Side-chain changes in a minibinder against Blochmannia ribonuclease P protein

The starting design is a helical minibinder of 88 residues, modelled with its first two helices against the protein component of ribonuclease P from Blochmannia. Every structure and every effect on binding described here is a computed estimate, not a measurement.

Target sequence: MNRKFLPKRARLLNLNEFIFVFQKPERVKTTGITLFSRSNRLGYPRIGLAISKKYVKYAHERNRIKRHIRETFRTCQHNLLAKDFVLTIRSKEIIYYKNKTLIQELEKLWYHHLC

Starting binder sequence: DDDEIAEVLIGVSMRLLDRVEREGTDEARQRLVAILKEIYELASSRPAEAMQRLARFARDLVRALEAYPGQPIAIIREAKVRLRELQQ

The middle of the interface is hydrophobic. From binder helix 1, Ile5, Val8 and Leu9 gather around target Phe22, with Val8 also reaching target Phe18, Ala50 and Thr88, while binder Val12 rests on target Leu15. From binder helix 2, Ile35, Ile39 and Leu42 line a target helix bearing Leu15, Ile19, Phe22 and Gln23. At the polar edge, binder Glu4 and Glu7 form salt bridges with target Arg90. Each trial alters the parent sequence, meaning the best design so far, and is compared with it.

Trial 1. Is the R46F/A74P variant predicted to outperform the parent sequence?

Result: No, the two are about on par, and neither change is kept. Binder Arg46, in a loop, hydrogen bonds to the backbone of target Phe22. Phenylalanine cannot make that bond and only grazes the residue, while binder Leu42 gains contact with target Ile19. Position 74, in binder helix 4, has no lasting contact as alanine or proline. The loop's hydrogen bond appears dispensable.

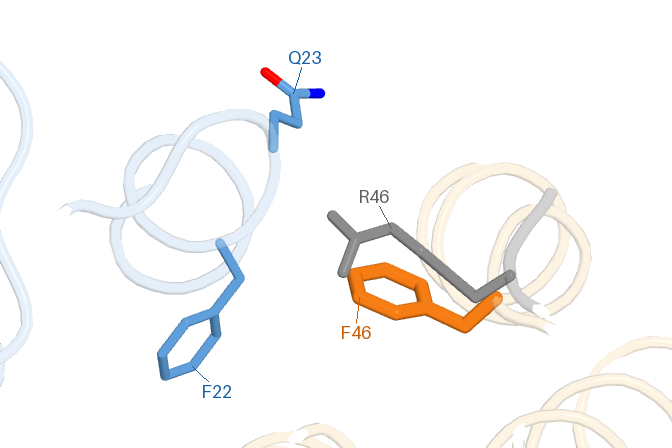
R46F beside target Phe22 and Gln23, with the old side chain in gray, the new one in orange and target residues in blue. Only one of the repeated predictions is pictured each time, with dashes for its possible hydrogen bonds; the text follows the consensus of the predictions, so the two can differ.

Trial 2. Does D1W/V12A leave the predicted affinity where it was?

Result: No, predicted affinity increases, and this variant becomes the parent sequence. At the binder's N-terminus, Asp1 hardly reaches target Arg27, whereas tryptophan lies against target Pro25, Arg27 and Phe36. In helix 1, the smaller Ala12 keeps valine's contact with target Leu15, and binder Val8 loses target Thr88. A broad ring covering more surface is a plausible source of the gain, but neither change is tried alone, so the credit belongs to the pair.

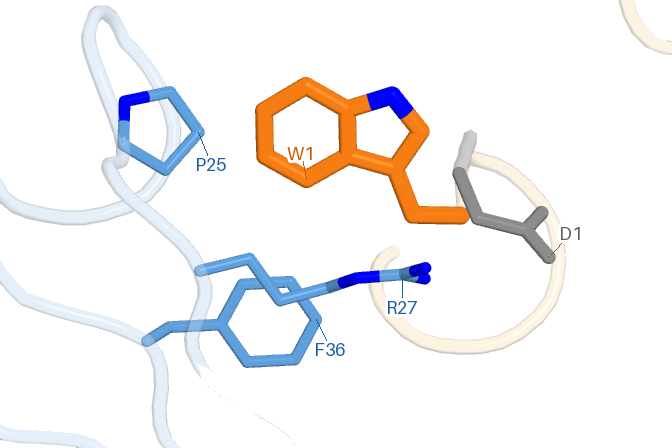
D1W with target Pro25, Arg27 and Phe36.

Trial 3. What is E4I likely to do to binding?

Result: Likely next to nothing, by prediction, so Glu4 stays. In the parent sequence this helix 1 glutamate forms a salt bridge with target Arg27, hydrogen bonds to target Thr34 and leans on target Phe36 and Arg90. Isoleucine gives up the polar bonds but touches target Phe36, Thr88 and Arg90. Nonpolar contact may make up for what is lost.

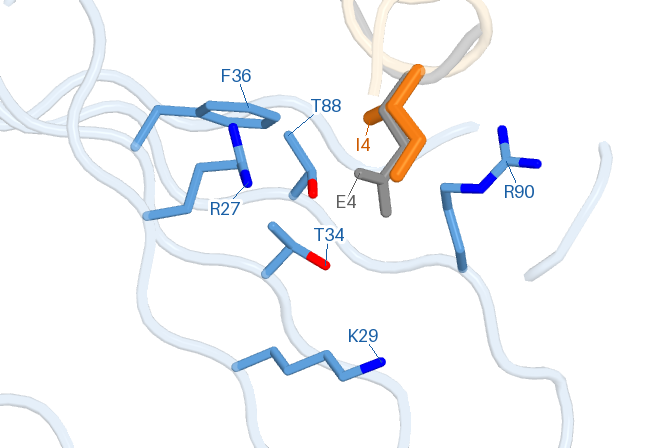
E4I among target Arg27, Thr34, Phe36, Thr88 and Arg90.

Trial 4. Is V8M/L16Y predicted to be affinity-enhancing, affinity-reducing or neutral?

Result: Strongly affinity-reducing in the model, and the pair is dropped. Binder Val8 sits against target Phe18, Phe22 and Ala50. The longer methionine loses Phe18 and extends to target Phe36 and Thr88. Farther along helix 1, Tyr16 presses on target Leu15, which leucine only brushed. Binder Ala12 loses that same Leu15, and binder Glu4 no longer rests against target Thr34. Added bulk may unseat the helix, though either change could be responsible.

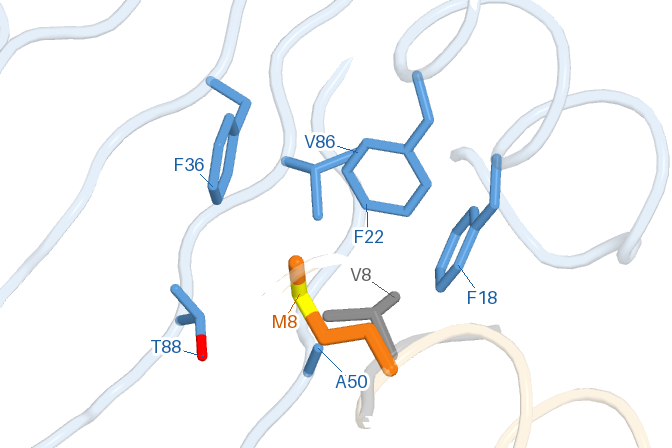
V8M among target Phe18, Phe22, Phe36, Ala50 and Thr88.

Trial 5. Would L9D/R15W be expected to compromise the binder's hold on the target?

Result: Yes, the predicted hold is far weaker, and the parent sequence stands. Both changes lie in helix 1, and the binder adopts a different pose. Leu9 had covered target Phe22, whereas Asp9 hydrogen bonds to target Asn16. Binder Arg15 had skimmed target Phe18, whereas Trp15 meets target Gln23. Burying a carboxylate against an aromatic ring is costly, which could explain the move, but the tryptophan may also contribute.

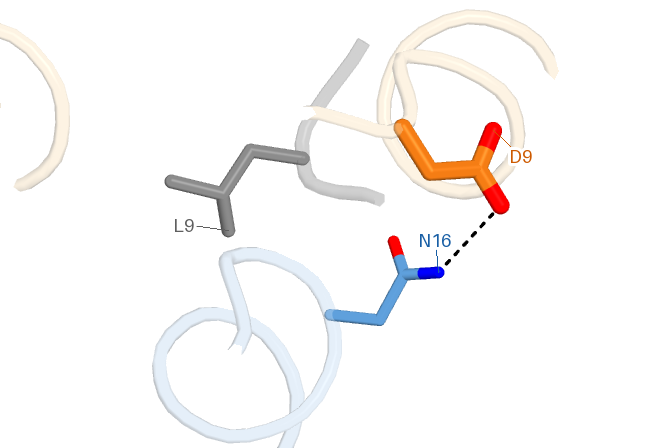
L9D near target Asn16, with the old binder laid onto the new pose.

Trial 6. Is it correct to expect S13V/R15V to bind better than the parent sequence?

Result: No, computed performance is about equal, and neither valine is carried forward. In binder helix 1, position 13 stays at the fringe of target Leu15, and position 15 loses its faint contact with target Phe18. Elsewhere, binder Glu7 gains interactions with target Lys54 and Tyr55, while binder Ile39 loses target Leu15. Both changed positions seem peripheral.

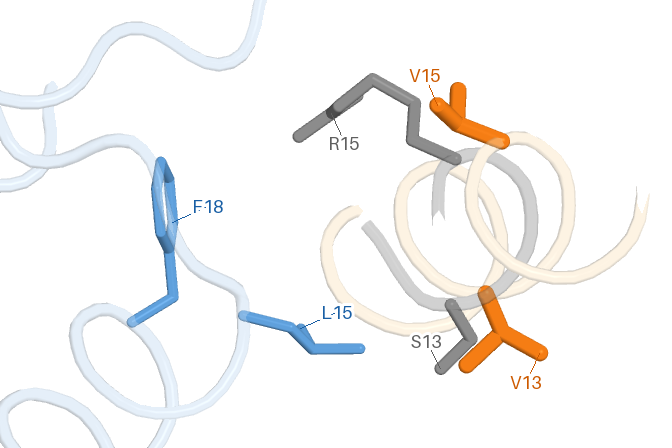
S13V/R15V with target Leu15 and Phe18.

Trial 7. Does L42W leave the modelled affinity intact?

Result: No, modelled affinity drops, so Leu42 is retained. Leucine and tryptophan at this helix 2 position both lie against target Phe22 and Gln23, so the contacts do not explain the loss. The large, rigid ring may simply fit less comfortably.

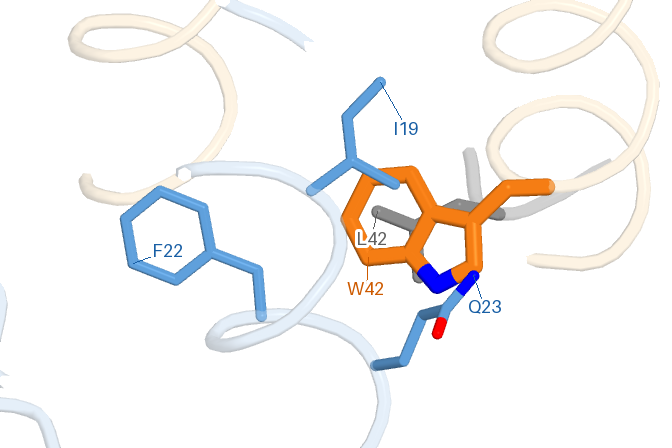
L42W beside target Ile19, Phe22 and Gln23.

Trial 8. What is W1Y expected to do to binding?

Result: Very little is predicted to change, and Trp1 stays. Tyrosine at the binder's terminus keeps target Arg27 and Phe36 but loses target Pro25, while binder Val8 regains target Thr88. Either aromatic ring seems able to cover this patch, where arginine and phenylalanine both offer flat surfaces.

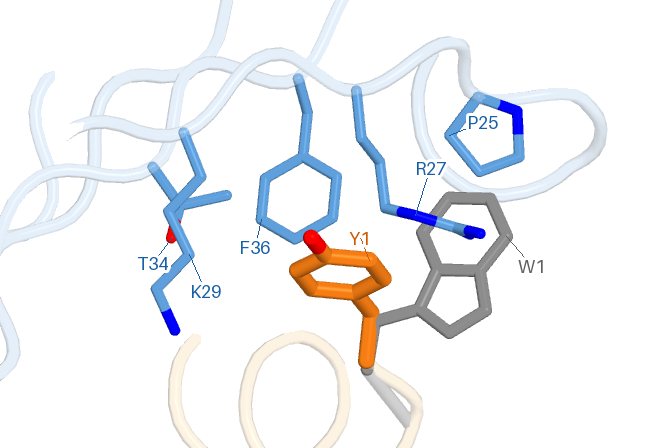
W1Y with target Pro25, Arg27 and Phe36.

Trial 9. Does E7D/V8L class as enhancing, reducing or neutral for predicted affinity?

Result: Reducing, by a large predicted margin, and neither change is kept. In helix 1, Glu7 hydrogen bonds to target Ser52 and pairs with target Arg90; the shorter aspartate pairs with target Lys54 instead. Binder Leu8 keeps target Phe22 and adds Thr88, but loses valine's contacts with Phe18 and Ala50. Binder Glu4 gains a salt bridge to target Arg90, yet binder Ile39 parts from target Leu15 and Ile19, suggesting that the disturbance spreads to helix 2.

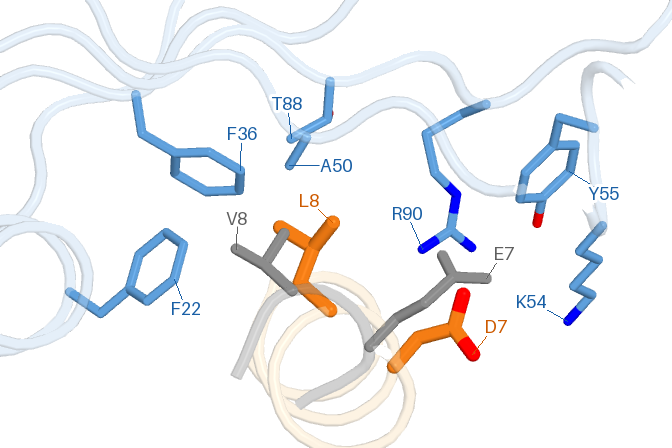
E7D/V8L among target Phe22, Ala50, Lys54, Thr88 and Arg90.

Trial 10. Would E7M likely loosen the binder's hold?

Result: Unlikely; the modelled hold stays about the same, and the parent sequence is unchanged. Methionine gives up the bonds from binder Glu7 to target Ser52 and Arg90 and finds no stable partner. Those bonds probably bring little net benefit, as is common where water competes for polar groups.

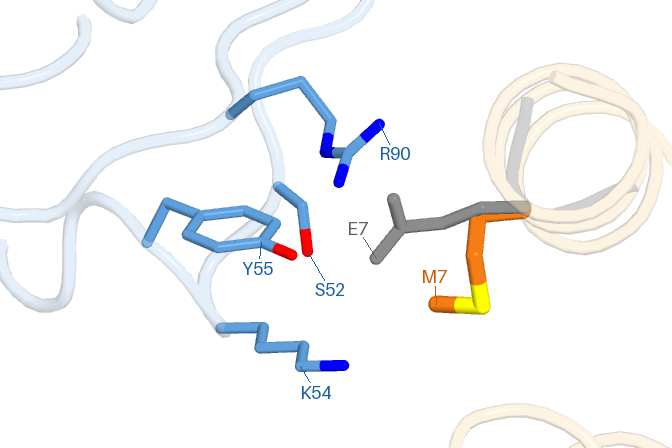
E7M near target Ser52, Lys54, Tyr55 and Arg90.

Trial 11. Does the I5V variant outperform the parent sequence in predicted binding?

Result: No, it comes out roughly level, and Ile5 remains. Valine is one carbon smaller but still reaches target Phe22 and Phe36 from helix 1. Binder Glu7 settles against target Ser52, and binder Leu42 loses target Gln23. Either branched hydrophobic residue appears sufficient between the two rings.

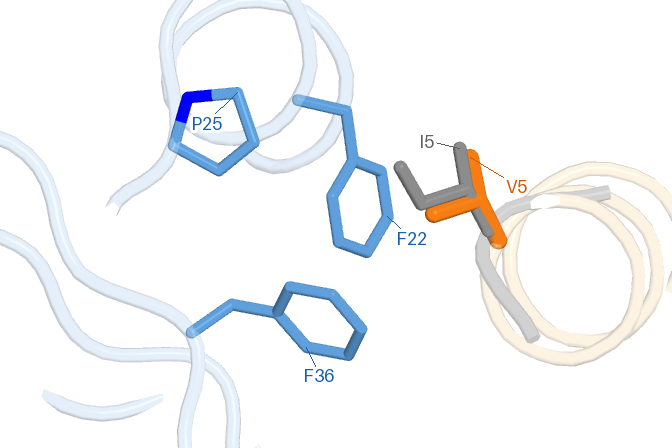
I5V with target Phe22, Pro25 and Phe36.

Trial 12. Is the computed affinity preserved with V8E/L42K?

Result: No, computed affinity falls steeply, and the variant is set aside. In the parent sequence, Val8 in helix 1 meets target Phe18, Phe22 and Ala50, and Leu42 in helix 2 meets target Phe22 and Gln23. The variant cannot be placed reliably on the target, so its contacts are unknown. Charges at two largely nonpolar sites would presumably be costly to bury, though their separate effects are unresolved.

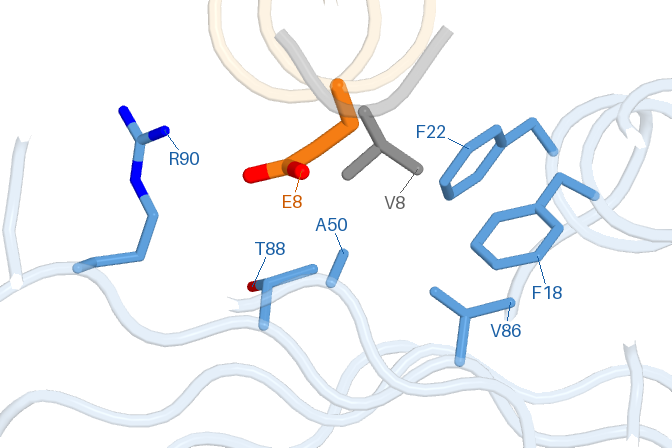
V8E with target Phe18, Phe22, Ala50 and Thr88.

Trial 13. What is V8L alone likely to do to binding?

Result: It is predicted to diminish it, so Val8 stays. Leucine again trades target Phe18 and Ala50 for Thr88 while keeping Phe22, and binder Ile39 loses target Leu15. New salt bridges, from binder Glu4 to target Arg90 and binder Glu7 to target Lys54, do not compensate. The site seems sized for valine. The loss is smaller than with E7D/V8L, which suggests that Asp7 adds a penalty in that pairing, even though Met7 alone is tolerated.

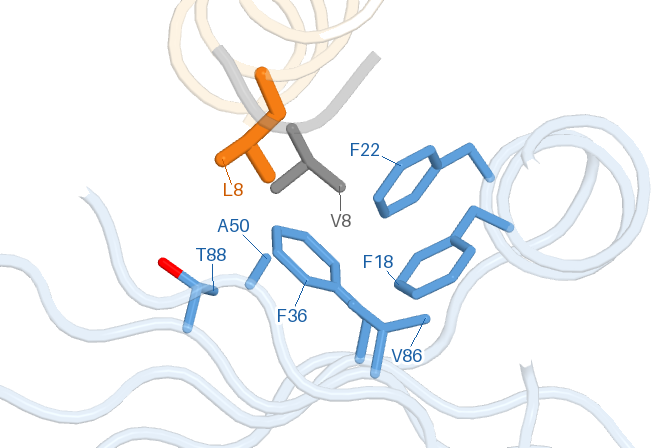
V8L among target Phe18, Phe22, Ala50 and Thr88.

Trial 14. Should I35F be classed as affinity-enhancing, affinity-reducing or neutral?

Result: Affinity-reducing in the prediction, and it is not kept. Ile35, in binder helix 2, rests on target Leu15. Phenylalanine holds that contact and also reaches target Ile19, but binder Ile39, one turn along, loses Ile19. The ring may be displacing its neighbor instead of adding useful surface.

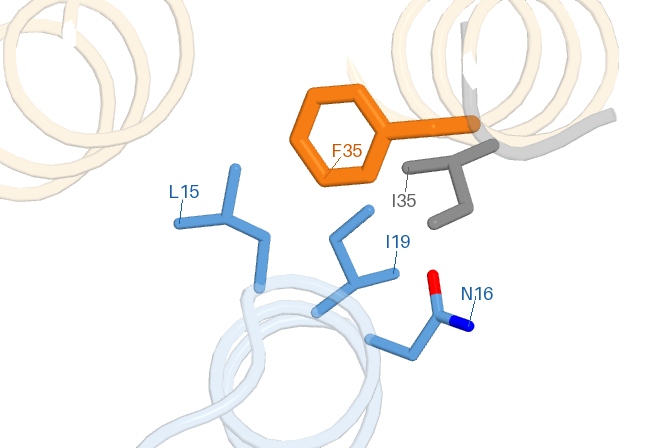
I35F beside target Leu15, Asn16 and Ile19.

Trial 15. Is E4K/I5M likely to compromise the hold on the target?

Result: Yes, the predicted hold weakens greatly, and the parent sequence stands. In helix 1, Lys4 loses glutamate's links to target Arg27, Thr34 and Arg90, keeps target Phe36, and hydrogen bonds to target Tyr55 and the backbone of target Ile89. Binder Met5 adds target Pro25 to isoleucine's Phe22 and Phe36. Binder Trp1 gains target Thr34 and binder Leu9 gains target Ile19, but binder Glu7 loses its bridge to target Arg90. Since Ile4 is tolerated, losing the acid is an unlikely explanation by itself. A positive charge near the target's arginines, the longer methionine, or both may be at fault.

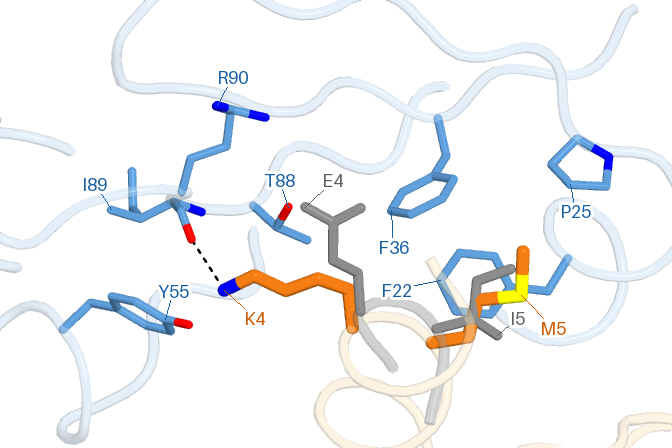
E4K/I5M among target Phe22, Pro25, Phe36, Tyr55, Ile89 and Arg90.

Trial 16. Is it fair to say that S13T/Q88R is predicted to surpass the parent sequence?

Result: No, they perform about alike, and neither change is adopted. Threonine at position 13 in helix 1, like serine, only skirts target Leu15. Position 88, the binder's C-terminus, stays free of lasting target contact as glutamine or arginine. Little changes at the interface, which fits the outcome.

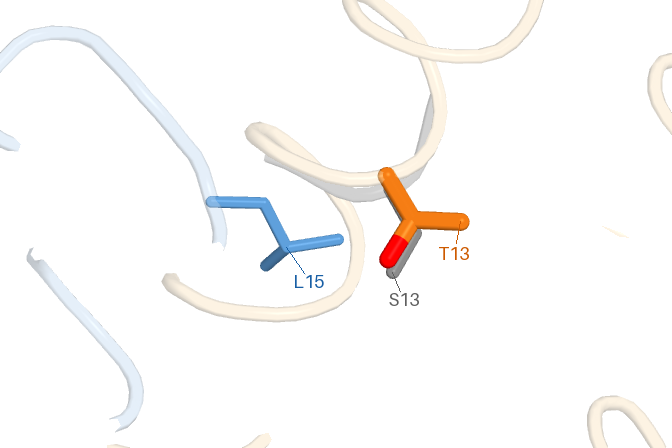
S13T near target Leu15.

Trial 17. Does I39L leave the predicted affinity as it is?

Result: No, predicted affinity rises, and this variant becomes the parent sequence. Leucine in helix 2 touches the same target residues as isoleucine, Leu15 and Ile19. The new contacts appear on helix 1, where binder Leu9 gains target Phe18 and Ile19, and binder Leu16 closes onto target Leu15. Moving the side chain's branch one carbon outward may let both helices sit more snugly on the target.

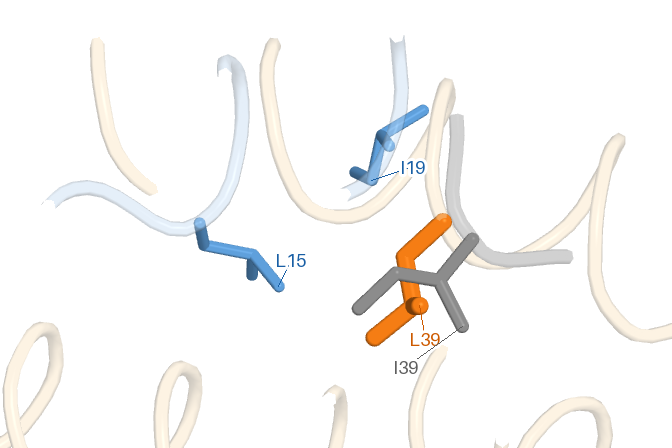
I39L with target Leu15 and Ile19.

Trial 18. What effect is R19K likely to have on binding?

Result: Hardly any is predicted, and Arg19 is retained. This helix 1 arginine hydrogen bonds to target Asn14, in a loop, whereas lysine keeps the charge but makes no persistent contact. That outlying bond seems to matter little.

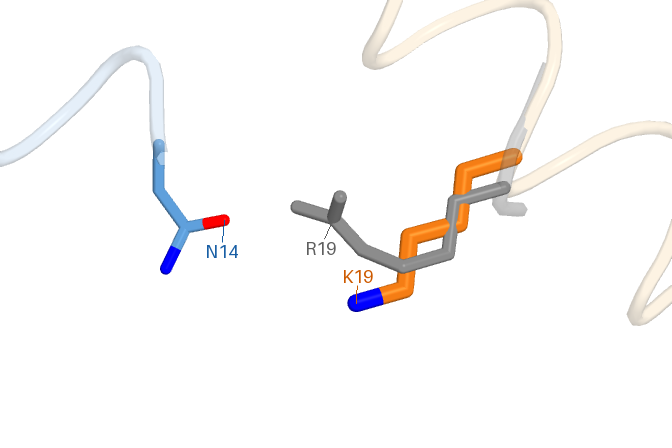
R19K near target Asn14.

The best design overall carries D1W/V12A/I39L and ranks far above the start, with a confidently predicted interface. Its sequence is: WDDEIAEVLIGASMRLLDRVEREGTDEARQRLVAILKELYELASSRPAEAMQRLARFARDLVRALEAYPGQPIAIIREAKVRLRELQQ

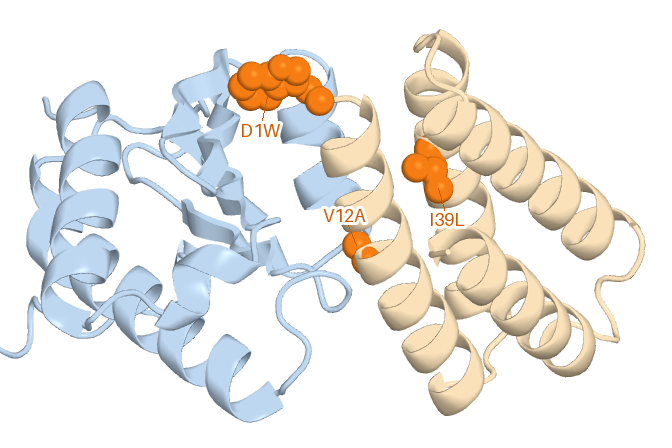
The whole final complex, with the target in pale blue, the binder in pale orange and the side chains that differ from the start as orange spheres.

What does this target want from a binder? The predictions favor closely fitted aliphatic side chains over target Leu15, Phe18, Ile19 and Phe22. On the binder, that means valine at 8, leucine at 9, 39 and 42, isoleucine at 35, and isoleucine or valine at 5. They also favor tryptophan or tyrosine at binder position 1, over target Arg27 and Phe36, together with alanine at 12. The polar bonds from binder positions 4, 7, 19 and 46 appear replaceable.

The predictions argue against extra bulk at binder positions 8, 35 and 42. Less certainly, because the evidence comes from paired changes, they also argue against charges at 8, 9 and 42, and against lysine at 4 beside the target's arginines.